The binder covers a largely nonpolar surface on a BRCT domain-containing protein from Phytophthora, where two helices and a proline-rich loop lie side by side with charged residues at their edges. Structures and binding outcomes here all come from computation, and none has been measured.

Target sequence: MLFADFCFHVIGEFLPPMPPITELNTLICMGGGELIAFMDEIPEEMHKRENRTRKLIIVSDKINPIALRQLTRQLKAQPQVNAVSSAIIVNYLWVINSISEAKLRELP

Starting binder sequence: MDREIADFLERLAERMLRAARGVKVNGGQREFVYIFGEALLDLARGKITYEEYNRRLDEYPRRNR

In silico complex, binder last:
């Protein structure tokens, strides 16, 4: 499945007319991804330094690249995110576009 | 595109476009949702290709940066 090796955490307000978080969560599950509702639910195997098989994708409602970079810096300063060397922050278009094409979009 | 995914994305796009009509937002945010929502709707209905969908989305960031 498209997202088989990914765990997802969706962060942001997603105010209308943006896609609701519930819709994004459904798309993630349709792609075979695992949802993590809270950052403290990150599976322990993802904290291992030698973990090469699973990635944490944090999905933001920020489309602006400057705002996304600022969020990335803030999130990676948090211990629970910093402990996951494979953590990647994307906007919600990455999820929708990967699903639409049935192909993973490029990761930053 | 898988039929189940296409049906879901069509409903999502319709919801986003409906919401855009009902909210008071800056023209830039509203314009993005119309461009994205209409492109996604057309893609989900099979009216345009992924290439045309991507082209429409790429044009918005270049115009409004």
């Amino acid at each position: 499945m498209l997202f088989a090796d990914f765990c997802f955490h969706v962060i942001g307000e997603f105010l209308p007319p943006m896609p609701p978080i519930t819709e994004l969560n459904t798309l993630i599950c349709m792609g075979g991804g695992e949802l993590i509702a809270f950052m403290d639910e990150i599976p322990e195997e993802m904290h291992k330094r030698e973990n090469r098989t699973r990635k944490l994708i944090i999905v933001s409602d920020k489309i602006n690249p400057i705002a996304l970079r600022q969020l990335t810096r803030q999130l990676k300063a948090q211990p629970q995110v910093n402990a996951v060397s494979s953590a990647i922050i994307v906007n919600y278009l990455w999820v929708i576009n990967s699903i639409s094409e049935a192909k993973l979009r490029e990761l930053p | 595109m898988d039929r189940e995914i296409a049906d879901f994305l069509e409903r999502l796009a319709e919801r986003m476009l409906r919401a855009a009509r009902g909210v008071k937002v800056n023209g830039g945010q509203r314009e993005f949702v119309y461009i994205f929502g209409e492109a996604l709707l057309d893609l989900a209905r099979g009216k345009i290709t992924y290439e045309e969908y991507n082209r429409r989305l790429d044009e918005y960031p270049r115009r409004n940066r």

The binder has three helices. The first runs across the target's Met30, Leu27, Glu23 and Pro19, the second covers its Leu93 and Ile96, and the third offers hydrogen bonds around its Asn97. Each design makes changes to the best binder so far, called the parent, and is compared with it.

### Design 1: positions 5 and 15

With Ile5 to Phe and Arg15 to Tyr, predicted affinity falls sharply. Phe5 keeps isoleucine's contact with the target's Ile99 and adds Leu27 and Met30. Tyr15 rests on the target's Pro20 but cannot replace arginine's salt bridge to Glu23, and the binder's Leu9 loses a contact. The added packing apparently does not cover these losses.

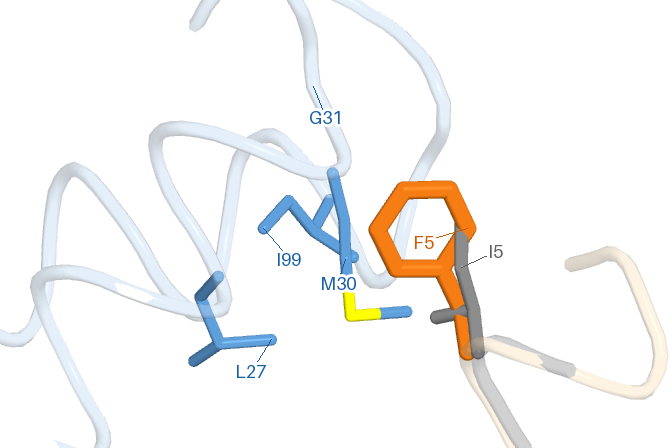
Ile5 to Phe beside the target's Leu27, Met30 and Ile99, with the old side chain gray, the new one orange and target residues blue. The close-ups each come from a single predicted structure, whose polar contacts are dashed; the description keeps to bonds found in a majority of the models.

### Design 2: positions 9 and 57

The variant with Leu9 to Tyr and Leu57 to Thr is predicted to bind far less strongly, and has no reliable modelled placement. Leu57 only grazes the target's Asn97, whereas Leu9 sits against its Leu27 and Ser100, so a crowded tyrosine is the likelier cause.

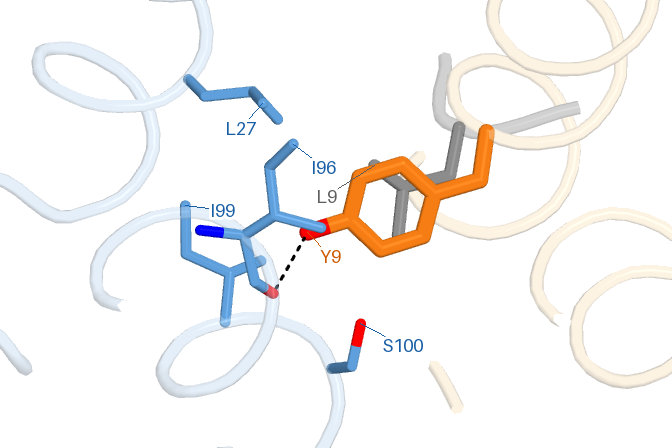
Leu9 to Tyr near the target's Leu27, Ile96, Ile99 and Ser100.

### Design 3: positions 1 and 4

Given Met1 to Gln and Glu4 to Val, the binder is expected to bind worse. Gln1 lets go of the target's Ser100, and the short valine scarcely reaches Met30, against which glutamate packs. The binder's Ile5 also leaves the target's Ile99, suggesting that this end of the helix loosens.

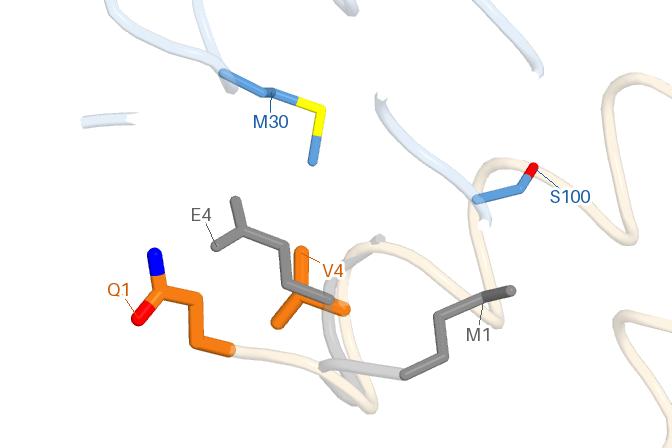
Met1 to Gln and Glu4 to Val, with the target's Met30 and Ser100.

### Design 4: positions 33 and 50

Val33 to Ser with Tyr50 to Val leaves predicted affinity about the same, and the parent stays. Serine still touches the target's Pro17. Val50 keeps contact with the target's Glu101 but gives up tyrosine's packing and backbone hydrogen bond at Ser100, which therefore seem dispensable.

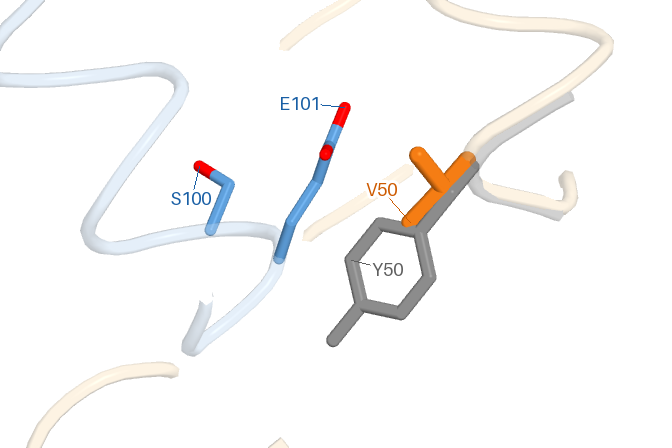
Tyr50 to Val beside the target's Ser100 and Glu101.

### Design 5: positions 29 and 50

The variant with Gln29 to Ile and Tyr50 to Ser is predicted to bind more strongly, and becomes the parent. Glutamine only brushes the target's Met18, but isoleucine packs against Pro17, as the binder's Val25 now does too. Ser50 retains only the contact with the target's Glu101. Nonpolar cover for the proline ring plausibly helps, though neither change is tested alone.

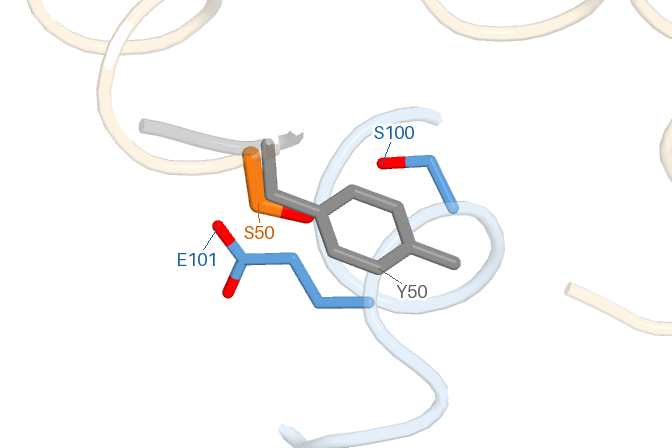
Tyr50 to Ser next to the target's Ser100 and Glu101.

### Design 6: positions 5 and 57

If the binder takes Ile5 to Thr and Leu57 to Glu, it is expected to bind worse. Glu57 gains a salt bridge to the target's Arg105, but the smaller, polar Thr5 hardly touches Ile99, and the binder's Glu4 loses the target's Met30. An exposed charge pair may be poor compensation for nonpolar packing.

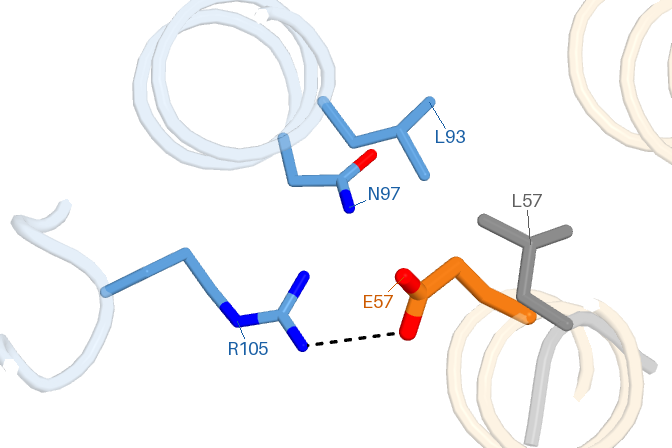
Leu57 to Glu with the target's Leu93, Asn97 and Arg105.

### Design 7: positions 5 and 12

With Ile5 to Thr and Leu12 to Phe, computed affinity drops steeply, and the binder's position becomes uncertain. In the parent, Leu12 fits against the target's Pro19 and Glu23. A rigid ring may be too bulky there, compounding any loss of packing at position 5.

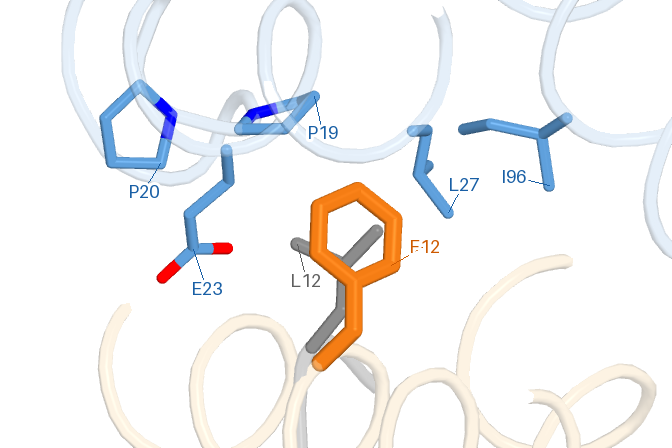
Leu12 to Phe among the target's Pro19, Pro20, Glu23, Leu27 and Ile96.

### Design 8: positions 33 and 40

The variant with Val33 to Leu and Leu40 to Ile is predicted to bind much less strongly, with no dependable bound arrangement. The original residues meet the target's Pro17 and Ile96, respectively. Both changes preserve nonpolar character, so length or branching may be the difficulty.

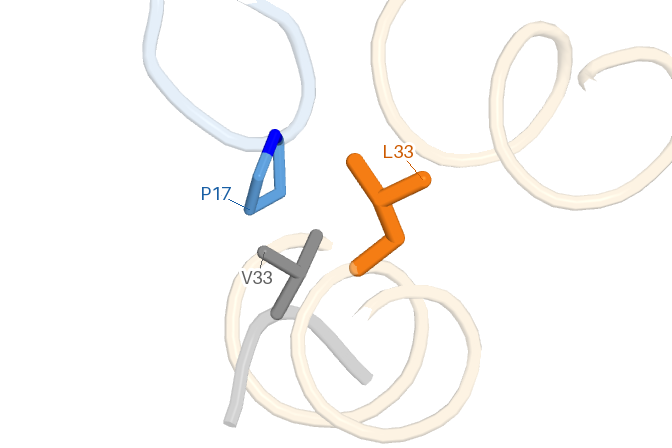
Val33 to Leu beside the target's Pro17.

### Design 9: positions 1 and 64

Given Met1 to Leu and Asn64 to Asp, the binder is expected to bind far worse. Leu1 still meets the target's Ser100, and position 64 has no lasting contact before or after. The binder's Phe32 loses the target's Ile63, but the contacts do not explain so large a fall.

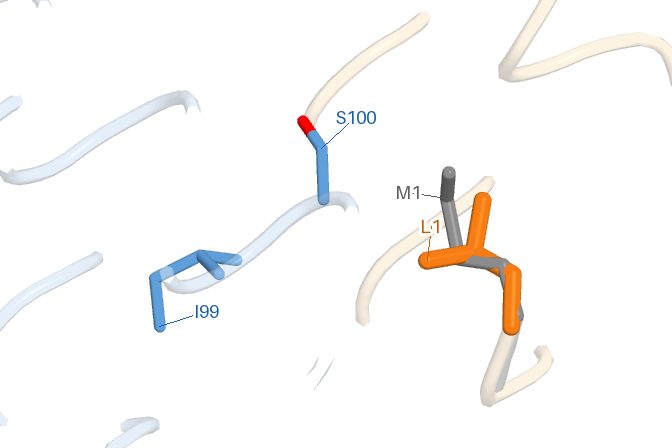
Met1 to Leu near the target's Ile99 and Ser100.

### Design 10: positions 9 and 12

Leu9 to Phe with Leu12 to Glu greatly lowers predicted affinity and leaves no trustworthy model of the complex. Position 9 again receives a ring where leucine fits against the target's Leu27. Glu12 would put a negative charge beside the target's Glu23, a likely source of repulsion.

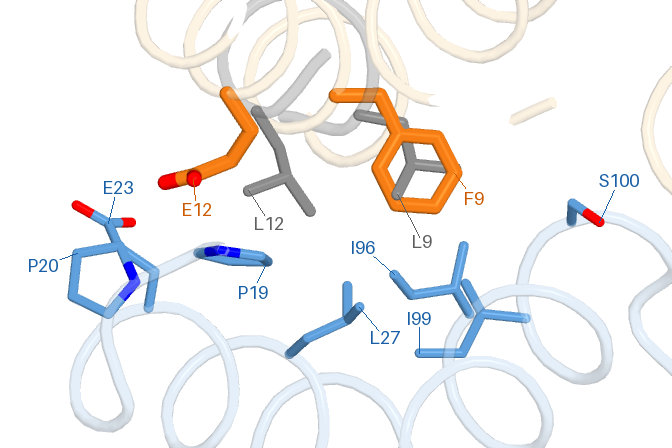
Leu9 to Phe and Leu12 to Glu, with target residues including Pro19, Glu23, Leu27 and Ser100.

### Design 11: positions 12 and 15

The variant with Leu12 to Thr and Arg15 to Leu has far weaker modelled binding, and cannot be placed with confidence. Both original residues engage the target's Glu23. Threonine offers less packing surface and leucine cannot form a salt bridge, so that region presumably loses both kinds of support.

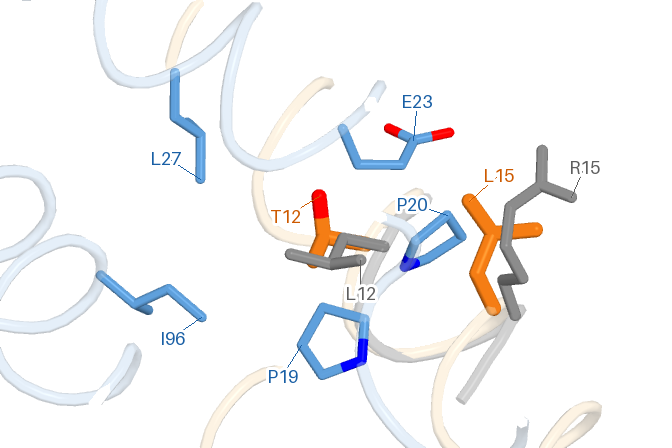
Leu12 to Thr and Arg15 to Leu, laid onto the parent's pose near the target's Pro19, Glu23 and Leu27.

### Design 12: positions 23 and 29

If the binder takes Val23 to Tyr and Ile29 to Tyr, it is expected to bind much as before, so the parent stays. Tyr23 keeps the target's Pro16 but loses Pro17. Tyr29 keeps the target's Pro17, adds Met18 and hydrogen-bonds to Tyr92. This edge seems to have room for rings, without a net reward.

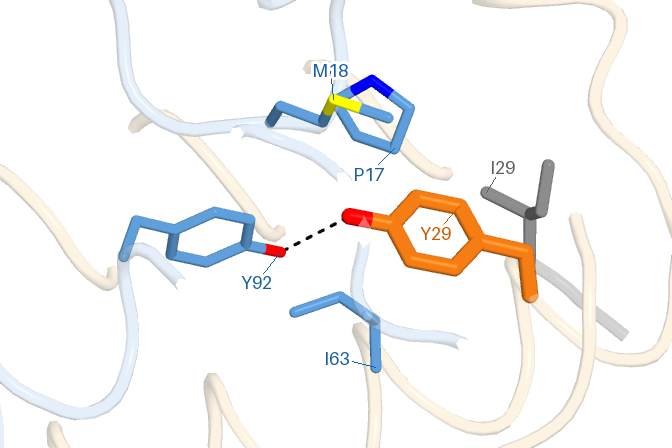
Ile29 to Tyr with the target's Pro17, Met18, Ile63 and Tyr92.

### Design 13: positions 36 and 57

With Phe36 to Leu and Leu57 to Tyr, predicted affinity is much reduced. Phenylalanine spans the target's Leu93 and Ile96, whereas leucine reaches only Leu93. Tyr57 also meets the target's Leu93, and the binder's Asp58 pairs with the target's Arg105, but these peripheral gains apparently cannot offset thinner central packing.

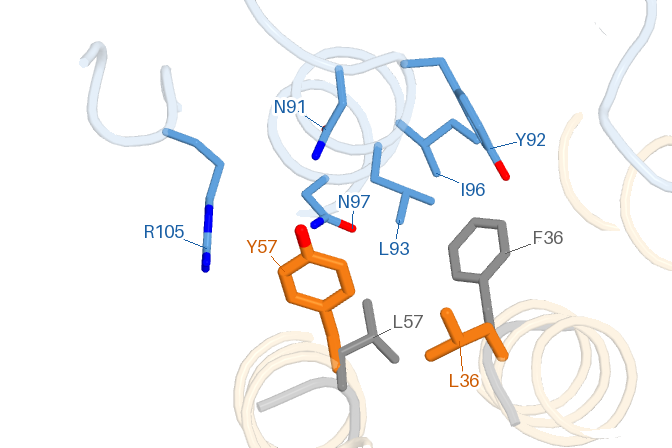
Phe36 to Leu and Leu57 to Tyr, with target residues including Leu93, Ile96, Asn97 and Arg105.

### Design 14: positions 5 and 9

The variant with Ile5 to Val and Leu9 to Arg is predicted to bind much less strongly, with no convincing placement. Valine shortens the side chain facing the target's Ile99, and arginine brings a charge toward its nonpolar Leu27. Every replacement tried for Leu9 is larger, so crowding could be the common problem.

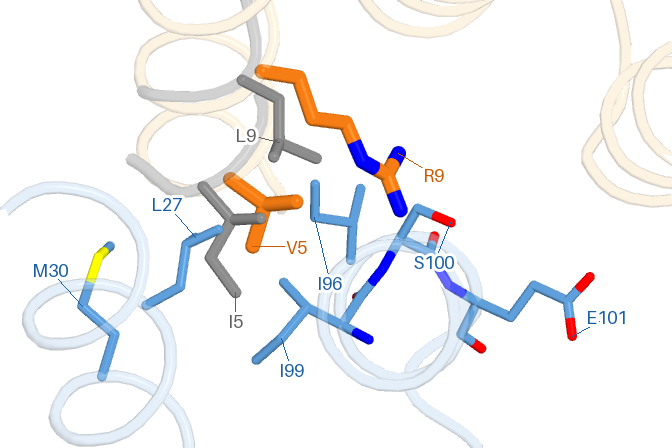
Ile5 to Val and Leu9 to Arg, laid onto the parent's pose near the target's Leu27, Met30, Ile99 and Ser100.

### Design 15: positions 54 and 61

Given Asn54 to Arg and Pro61 to Tyr, the binder is expected to bind better, and this design becomes the parent. Asn54 hydrogen-bonds to the target's Glu101 and Arg105. Arginine instead forms a salt bridge with the former and packs against the latter, despite their like charges. Where proline makes no steady contact, Tyr61 packs on the target's Leu93 and hydrogen-bonds to the backbone of Ile63. Either change, or both, could supply the gain.

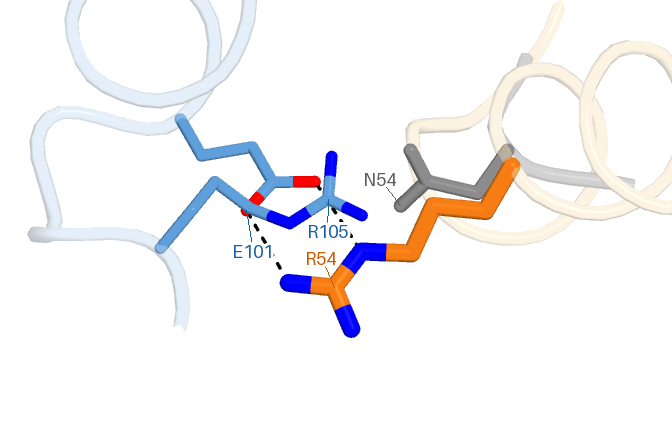
Asn54 to Arg beside the target's Glu101 and Arg105.

### Design 16: positions 5 and 50

Ile5 to Thr with Ser50 to Ala lowers computed affinity. Ala50 sits more firmly against the target's Glu101, but Thr5 again only skims Ile99, and the binder's Tyr61 loses both its contacts. Thr5 is predicted to fare poorly with each of its partner changes, which casts suspicion on it.

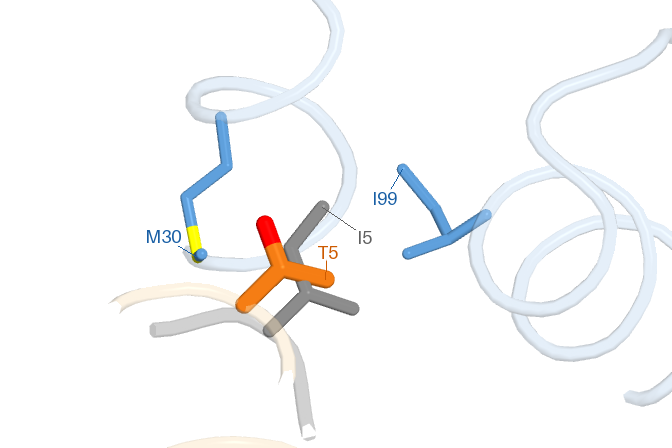
Ile5 to Thr near the target's Met30 and Ile99.

### Design 17: positions 8 and 57

The variant with Phe8 to Leu and Leu57 to Pro is predicted to bind far less strongly. Phenylalanine covers the target's Glu23, Thr26, Leu27 and Met30, while leucine keeps only Thr26 and Leu27. Proline may also distort the third helix, and the binder's Tyr61 loses its hydrogen bond.

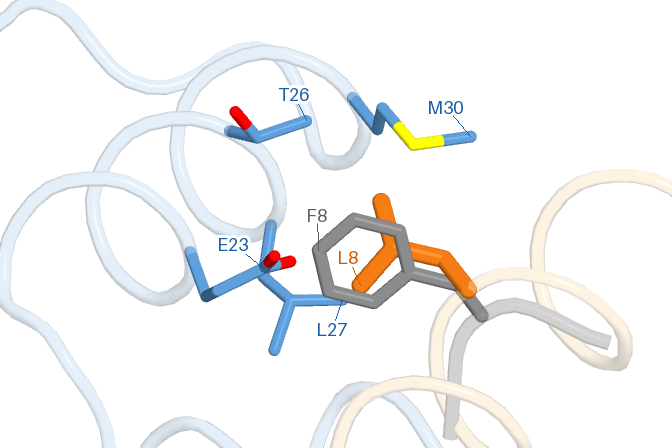
Phe8 to Leu against the target's Glu23, Thr26, Leu27 and Met30.

### What the target asks of a binder

Design 15 is the best overall, with a confidently modelled interface and stronger predicted binding than the start. It carries Gln29 to Ile, Tyr50 to Ser, Asn54 to Arg and Pro61 to Tyr.

Final binder sequence: MDREIADFLERLAERMLRAARGVKVNGGIREFVYIFGEALLDLARGKITSEEYRRRLDEYYRRNR

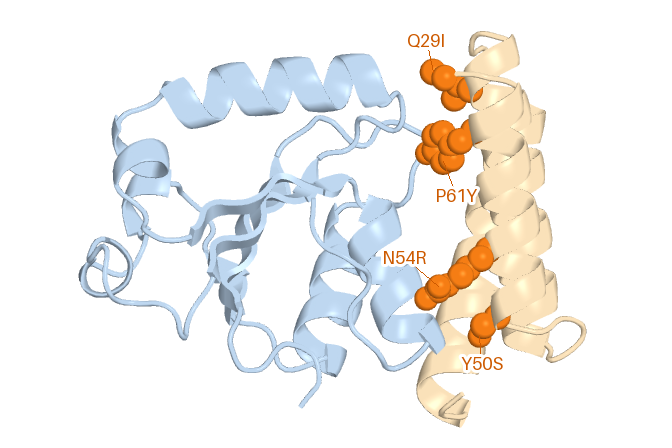
The final complex, with the target pale blue, the binder pale orange and side chains that differ from the start as orange spheres.

Because changes come in pairs, individual preferences are inferences. The predictions favor a closely fitted nonpolar core: the binder's Ile5 on the target's Ile99, Leu9 on Leu27, Leu12 on Pro19 and Leu40 on Ile96, with broad aromatic rings at binder positions 8 and 36. At the rim, they favor Arg15 and Arg54 opposite the target's Glu23 and Glu101, a nonpolar side chain at position 29 over its Pro17, and Tyr61 reaching its Leu93 and Ile63. Position 50 can be small.

The predictions disfavor bulk or charge at positions 9 and 12, smaller side chains at 5, 8 and 36, and giving up core packing for new contacts at the edge.